The target was orotate phosphoribosyltransferase from Clostridia, an enzyme of pyrimidine biosynthesis. Its site combined strands and loops with parts of nearby helices, and the binder was a helical minibinder of 65 residues.

Target sequence: MKREEIEKMLKETGVIQEGHFVLTSGRHANIYMQCAKVLQYPEYAAKLAGEIAEKWKDTEIDVVIGPALGGVVLSYAAAEQIGVRSLFSERKNGSMQLRRGFDIKKGEKVLIVEDVVTTGGSVKEVIELMEEKKADIVGISSIIDRSSGNADFKYQFKPLLKVDIKSYKANECELCQKGIPVTRPGSRA

Starting binder: ETLQERYKRRFEEFRREHPERFTERVRRAFKRFIAMMEVGDADQYIDAYGEKALLRYFEEDVLGQ

Predicted starting complex, target first:
């Protein structure tokens, strides 16, 4: 799929919304995103996962893992496209863990997936968990990279789409200066 | 008072009332929780699960209660 086709899919499903949003931090932003909206459609999840699998077609992969909850559906869909098993990690008491009897053997080749990379913090926690298990991390993929280049992974990162989001302190907001009415993300007025 | 300011106040109250439970893990978990608010991830969480769910997340996963 071309970049434009991915963007169209994300906009039509409501994943990417442009506007003037006030966040719980009090900051303002020009874009709000909810990737669950595209992943609710198995056909779209399969198409996006197929694009991820294509990026790694020349790489041996034994297992796909993603952090819950954002990475669960994508991990499963990508693992299905590649033909391997799917896992997810969960945060418990502030610590990213493999639970439910999930495990990874030393040397297994792991692809890490996430629906959206923002700060990269969740992915870094999964990286640490995989390194603790002595897995062979082949890389990271996501549907969206909105880190603005600030997600510094020591492994190869292949996002499907990079999105730049402008965020402002309320008293420095360009959207306020233009008189664009504010709304709350996700239809919460 | 923003929701972020409210959670910072709750965290300071925990710190004062339960200093023996204020570990490095808790400190790092709170830092990540605040970062989640700064980038709009908490807004997505509230959209999906409600504000009460965010409070439970804070109590259980940040504070370890």
């Amino acid at each position: 799929m071309k970049r434009e086709e991915i963007e169209k899919m994300l906009k039509e499903t409501g994943v990417i919304q442009e506007g003037h949003f006030v966040l719980t931090s009090g900051r303002h932003a020009n874009i709000y995103m909810q990737c669950a909206k595209v992943l609710q459609y198995p056909e779209y999840a399969a198409k996006l996962a197929g694009e991820i699998a294509e990026k790694w077609k020349d790489t041996e992969i034994d297992v796909v893992i993603g952090p819950a909850l954002g990475g669960v559906v994508l991990s499963y869909a990508a693992a299905e496209q590649i033909g391997v098993r799917s896992l997810f990690s969960e945060r418990k008491n502030g610590s990213m863990q493999l639970r439910r009897g999930f495990d990874i053997k030393k040397g297994e080749k792991v692809l890490i997936v996430e629906d959206v990379v923002t700060t990269g913090g969740s992915v870094k926690e999964v990286i640490e968990l995989m390194e603790e298990k002595k897995a062979d991390i082949v890389g990271i993929s996501s549907i969206i990279d909105r880190s603005s280049g600030n997600a510094d992974f020591k492994y190869q990162f292949k996002p499907l789409l990079k999105v730049d989001i402008k965020s402002y302190k309320a008293n420095e907001c360009e959207l306020c200066q233009k008189g664009i009415p504010v709304t709350r993300p996700g239809s919460r007025a | 008072e923003t929701l972020q300011e409210r959670y910072k106040r709750r965290f300071e109250e925990f710190r004062r009332e339960h200093p023996e439970r204020f570990t490095e893990r808790v400190r790092r978990a709170f830092k990540r929780f605040i970062a989640m608010m700064e980038v709009g991830d908490a807004d997505q969480y509230i959209d999906a699960y409600g504000e009460k769910a965010l409070l439970r997340y804070f109590e259980e996963d940040v504070l370890g209660q």

The binder's N-terminus initially lay against target Thr24 and Ser25, its second helix reached target Asn93 and Glu125, and its third met target Tyr32 and Thr118. Nothing was tested experimentally; all structures and binding effects were computed. Each candidate was compared with the parent, the best design up to that point. Residues below belong to the binder unless marked as the target's.

## Candidate 1

A29Q/M37H/D61N was predicted to bind far better and became the parent. Met37 in the second helix had only grazed target Thr24 and Ser25, whereas His37 packed against both and hydrogen-bonded to them, plausibly because a polar ring suits this hydroxyl-rich loop. In the fourth helix, Asn61 settled against target Arg91 and Gly94, which Asp61 had scarcely reached. Position 29 made no lasting contact before or after, and Asp43 lost one hydrogen bond to target Thr24.

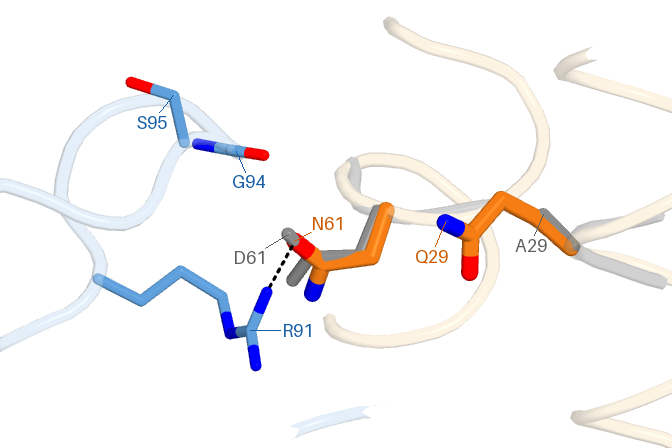
D61N and A29Q near target Arg91, Gly94 and Ser95, with the old binder laid onto the new pose, old side chains gray, new ones orange and target residues blue. The close-ups each come from a single predicted structure, whose polar contacts are dashed; the text follows the consensus of the predictions, so the two can differ.

## Candidate 2

Q4H/D43N/E60V was a much poorer predicted binder and was dropped. His4 kept the contacts of Gln4, and position 60 stayed marginal. Asp43 in the third helix had packed against target Leu23, Thr24 and Pro185; Asn43 added hydrogen bonds involving target Val22, Tyr32 and Pro185. These richer contacts did not explain the decline, though removing two negative charges may have mattered.

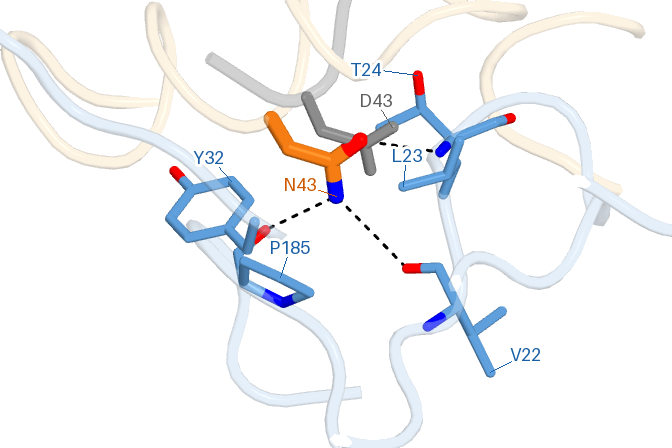
D43N among target Val22, Leu23, Thr24, Tyr32 and Pro185.

## Candidate 3

A35E/Q44P/L55K was computed to be strongly unfavorable, and the parent stayed. No reliable complex emerged. Gln44 had rested on target Tyr32 and Met33 and hydrogen-bonded to the latter's backbone. Proline cannot donate that bond and can distort a helix, making it a reasonable suspect. Ala35 had only brushed target Thr119, and Leu55 had no stable target contact.

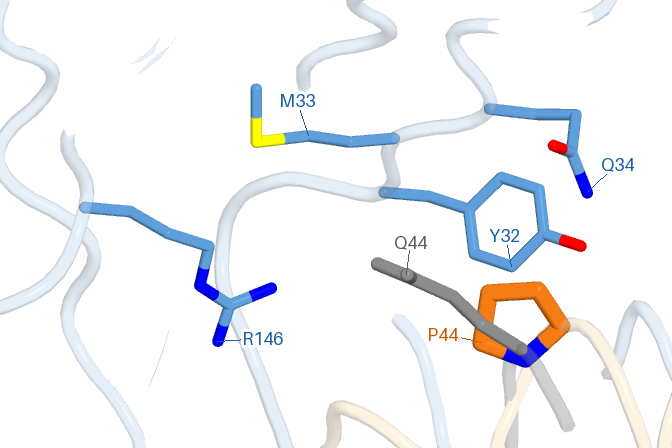
Q44P beside target Tyr32, Met33, Gln34 and Arg146.

## Candidate 4

E38N/A42L/D43E was predicted to bind far worse and was discarded. The model could not place it with confidence. Asparagine removed the charge behind Glu38's salt bridge to target Arg27, while positions 42 and 43 both grew beside target Thr24, perhaps crowding that loop. Glu43 retained its charge, so an acid there was not sufficient in this combination.

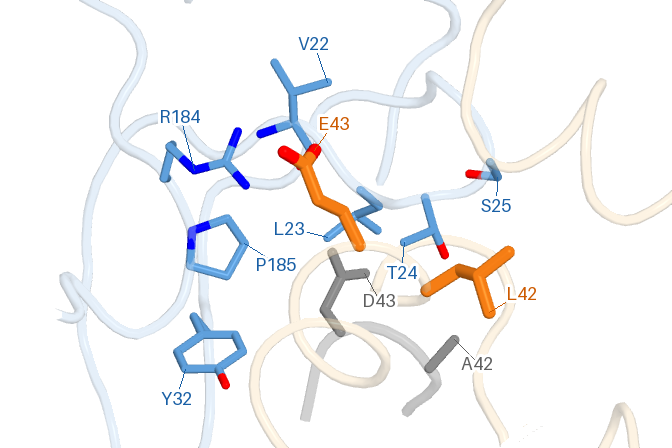
D43E and A42L, laid onto the parent's pose, near target Leu23, Thr24, Tyr32 and Pro185.

## Candidate 5

Q4S/Q44Y left predicted binding about the same, so the parent was retained. Ser4 kept the backbone-to-backbone hydrogen bond with target Thr24 but stopped packing on target Ser25. Tyr44 exchanged glutamine's contacts with target Tyr32 and Met33 for hydrogen bonds to target Gln34 and Asp115. Either both swaps were tolerated or their effects cancelled.

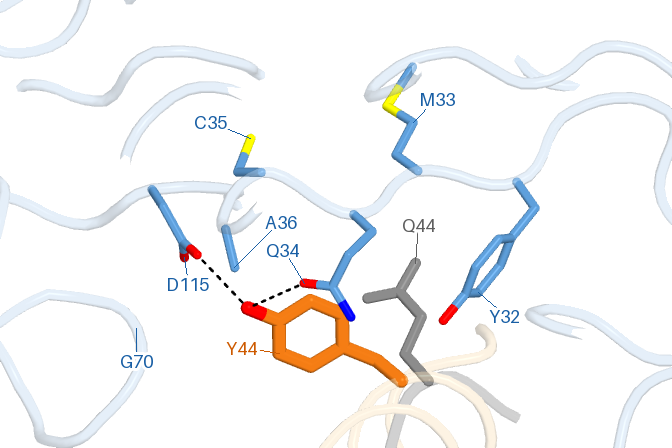
Q44Y with target Tyr32, Met33, Gln34 and Asp115.

## Candidate 6

E13R/V39T/A48L was predicted to boost binding and was carried forward. Leu48 in the third helix packed against target Gln34, which alanine had not reached, suggesting that the longer side chain filled spare room. Thr39 preserved valine's backbone hydrogen bond to target Arg146, and position 13 remained off the interface. Gln29 also gained a hydrogen bond to the backbone of target Gly94.

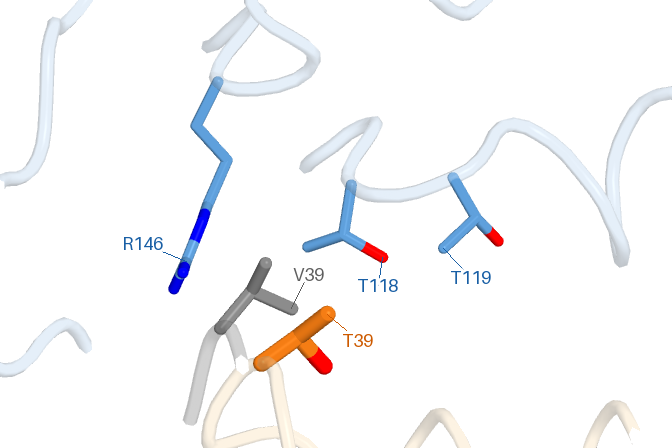
V39T next to target Thr118, Thr119 and Arg146.

## Candidate 7

With R25L/Q29F/D43L, predicted binding diminished sharply, and the parent stood. The docking was too uncertain to assign new contacts. Arg25 had been peripheral, but Gln29 had hydrogen-bonded to target Gly94, and Asp43 had held the backbone of target Thr24 and formed a salt bridge with target Arg188. Hydrophobic side chains could replace none of these polar interactions, a likely cost.

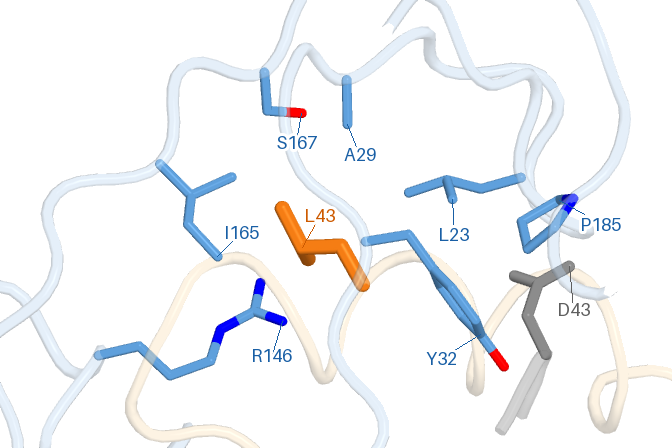
D43L, laid onto the parent's pose, near target Leu23, Tyr32 and Pro185.

## Candidate 8

E38L/E60S was a far poorer predicted binder and was set aside. It yielded no trustworthy pose. Glu60 had only skimmed target Asn93 and Gly94, so the more evident loss was Glu38's salt bridge with target Arg27. Leucine may be a poor neighbor for that arginine, although both substitutions removed negative charge.

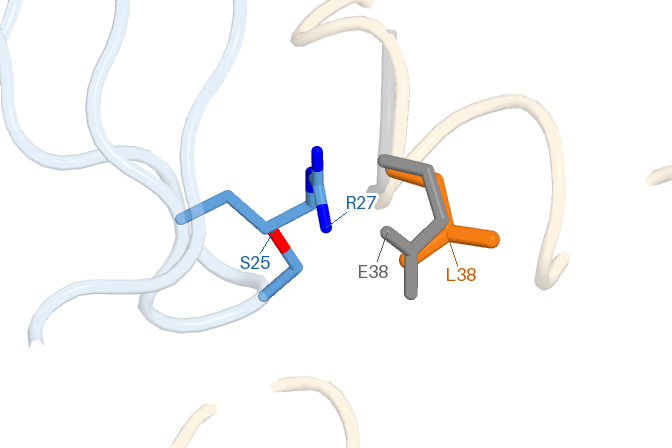
E38L, laid onto the parent's pose, beside target Ser25 and Arg27.

## Candidate 9

R32M/Y45F/N61Q was computed to be highly unfavorable and was not kept. Arg32 in the second helix had formed a hydrogen bond with target Ser122 and a salt bridge with target Glu125, while sitting near the like-charged target Arg91. Met32 made only glancing contact here. Gln61 still packed on target Arg91, and position 45 remained without a steady partner. Residues 2 to 4 lost their hold on target Thr24 and Ser25, which may have contributed.

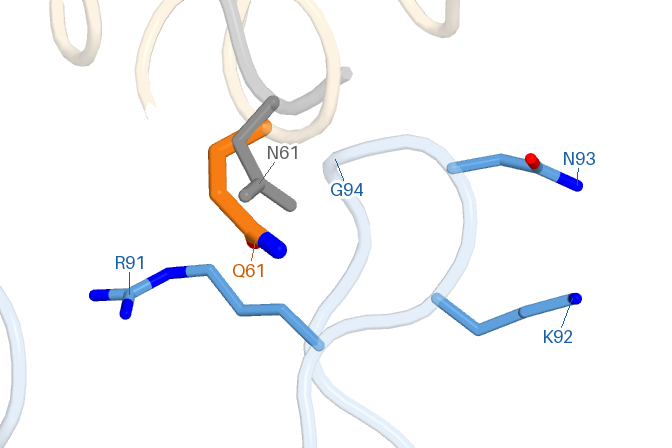
N61Q alongside target Arg91, Lys92, Asn93 and Gly94.

## Candidate 10

Q4M/R32M was predicted to bind better and became the parent. Met4 preserved glutamine's contacts with target Thr24 and Ser25. This time Met32 packed against target Gly121 and Glu125, trading arginine's polar bonds for nonpolar contact and removing the likely repulsion from target Arg91. Its differing fortunes suggested a dependence on the accompanying substitutions. The gain came despite the loss of Glu38's salt bridge and of His37's packing on target Thr24.

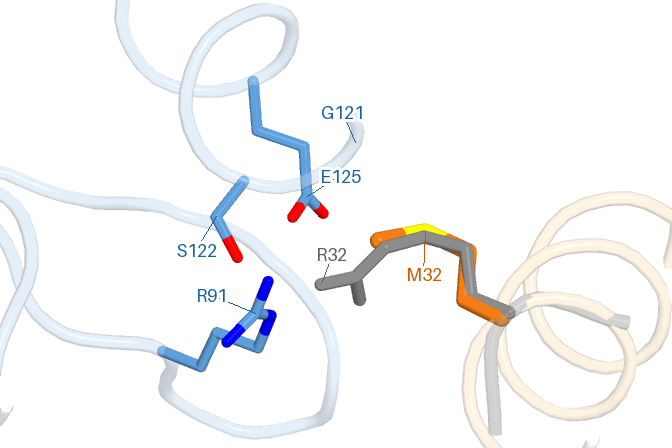
R32M amid target Arg91, Gly121, Ser122 and Glu125.

## Candidate 11

R25K/Q44Y/Y57M was predicted to diminish binding greatly, leaving the parent in place. Lys25 lost arginine's packing on target Gly94, and Met57 could not reproduce Tyr57's hydrogen bond to target Arg91. Gln29 and Met32 also let go of target Glu125. Tyr44 again bonded to target Gln34 and Asp115, as in the neutral candidate 5, so the other losses seemed the likelier cause.

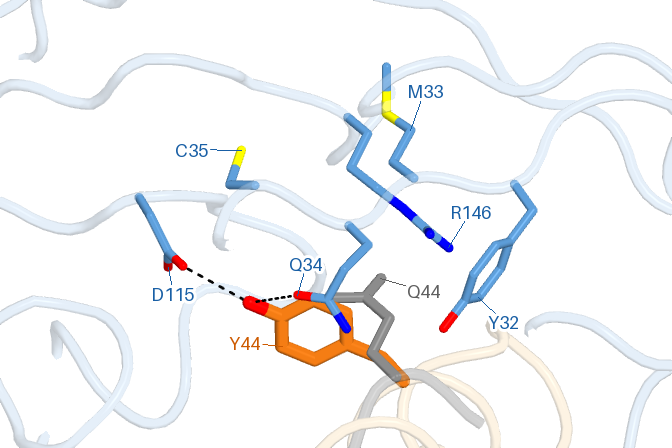
Q44Y with target Tyr32, Gln34, Asp115 and Arg146.

## Candidate 12

I34V/A35E/Q44A was computed to be favorable and replaced the parent. Glu35 packed on target Thr119, which alanine had hardly touched. Ala44 gave up glutamine's contacts with target Met33 but kept the packing on target Tyr32 and a backbone hydrogen bond with target Gln34. Position 34 stayed off the interface. His37 regained its packing on target Thr24 and Glu38 packed on target Arg27, perhaps reflecting a closer fit. The result also made A35E a less likely culprit in candidate 3.

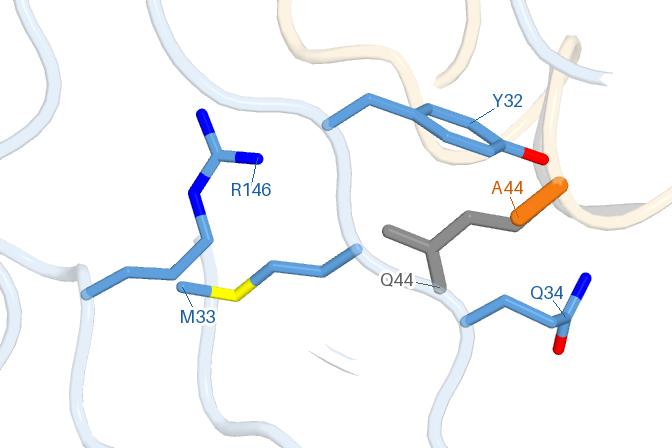
Q44A beside target Tyr32, Met33, Gln34 and Arg146.

## Candidate 13

L3Q/D41F was predicted to bind much worse and was rejected. Gln3 packed on target Thr24 as leucine had. Phe41 in the third helix lay against target Val116 and Thr118 but lacked Asp41's hydrogen bond to that threonine, suggesting that extra hydrophobic contact was a poor exchange. Met32 and Thr39 also lost packing on target Glu125 and Thr118, respectively.

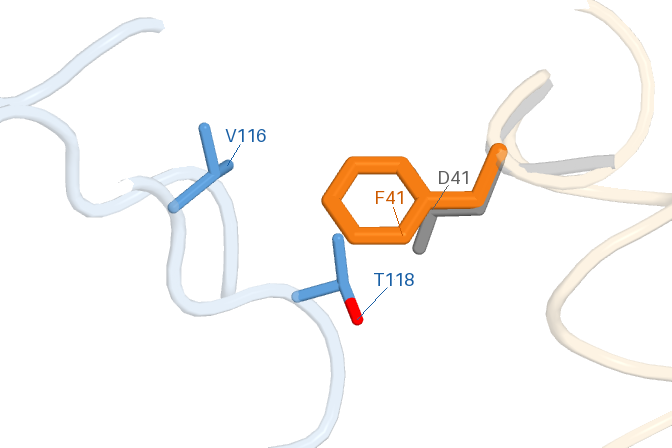
D41F against target Val116 and Thr118.

## Candidate 14

M32E/E38D/A44M was a poorer predicted binder, and the parent was kept. Glu32 replaced methionine's packing with a negative charge near target Glu125, a probable repulsion. Asp38 stayed against target Arg27 and added a hydrogen bond to target Ser25, while Met44 packed on target Gln34 instead of Tyr32. New hydrogen bonds from Asp47 and Asn61 came with the loss of those from Gln29 and Tyr57.

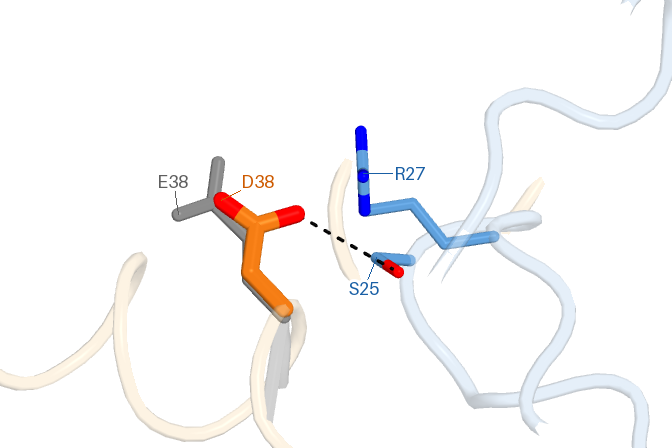
E38D next to target Ser25 and Arg27.

## Candidate 15

D41Y/A42T/G64T was computed to be very unfavorable and was not pursued. Tyr41 packed on target Thr118 and Arg146 without aspartate's hydrogen bond, and Thr42 and Thr64 lost the faint contacts of their predecessors. The binder shifted, releasing its N-terminus from target Thr24 and Ser25 and bringing Arg25 near the like-charged target Lys124. Added bulk at positions 41 and 42 may have displaced it.

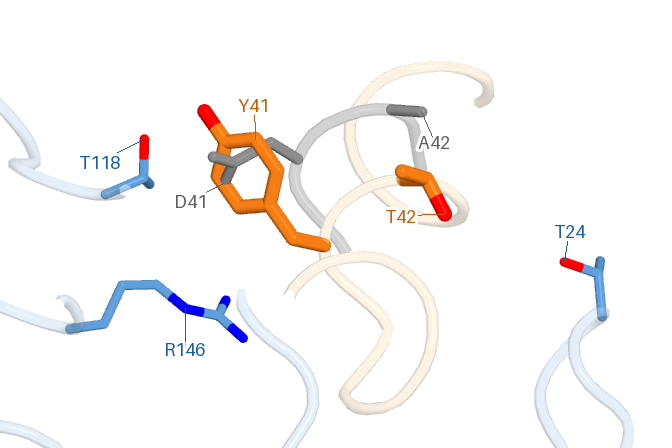
D41Y and A42T near target Thr24, Thr118 and Arg146.

## Candidate 16

H37L/A44V/N61E was predicted to bind far worse, so the parent remained. Leu37 kept the backbone hydrogen bond with target Ser25 but lost histidine's packing and its bond to target Thr24, the most apparent cost. Val44 added packing on target Gln34, and Glu61 gained hydrogen bonds to the backbone of target Asn93 and Gly94. The N-terminal backbone bond to target Thr24 moved from Met4 to Leu3.

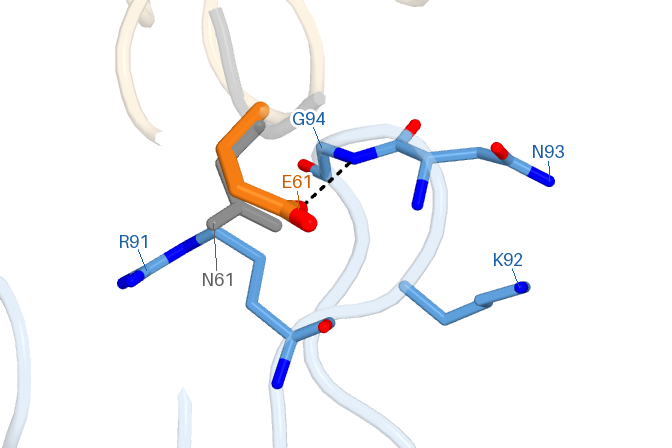
N61E alongside target Arg91, Lys92, Asn93 and Gly94.

## The final design

Candidate 12 was the best overall, combining the substitutions of candidates 1, 6, 10 and 12. It was predicted to bind far better than the starting design, with a confidently modelled interface.

Final binder: ETLMERYKRRFERFRREHPERFTERVRRQFKMFVEMHETGDADAYIDLYGEKALLRYFEENVLGQ

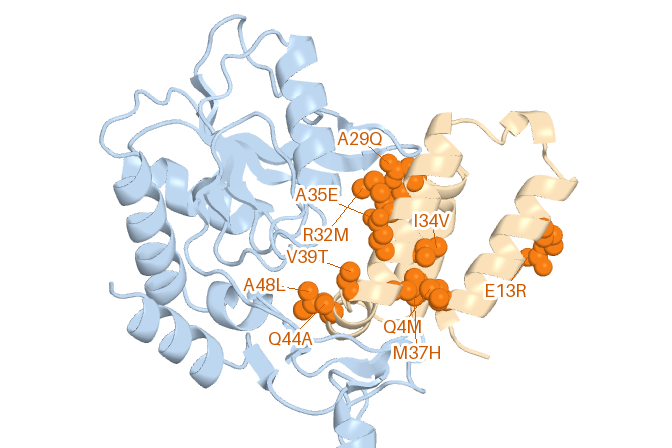
The final complex, with the target pale blue, the binder pale orange and side chains that differ from the start as orange spheres.

Because substitutions always came in groups, preferences at single positions remained inferences. The predictions favored holding target Thr24 and Ser25 with the N-terminus and a polar His37. They favored small acids at positions 41 and 43, hydrogen-bonded to target Thr118 and the backbone of target Thr24, and glutamate at 38 beside target Arg27. Near target Arg91, Gly94 and Glu125, they favored uncharged side chains: Gln29 and Tyr57 for hydrogen bonds, Met32 and Asn61 for packing. Leu48 suited target Gln34 and Ala36, Glu35 rested on target Thr119, and alanine sufficed at 44.

The predictions disfavored candidates with aromatics at 41, larger residues at 42, any tested replacement of Asp43, proline at 44, leucine at 37 or 38, or an acid at 32. New contacts elsewhere did not reliably make up for disturbing these positions.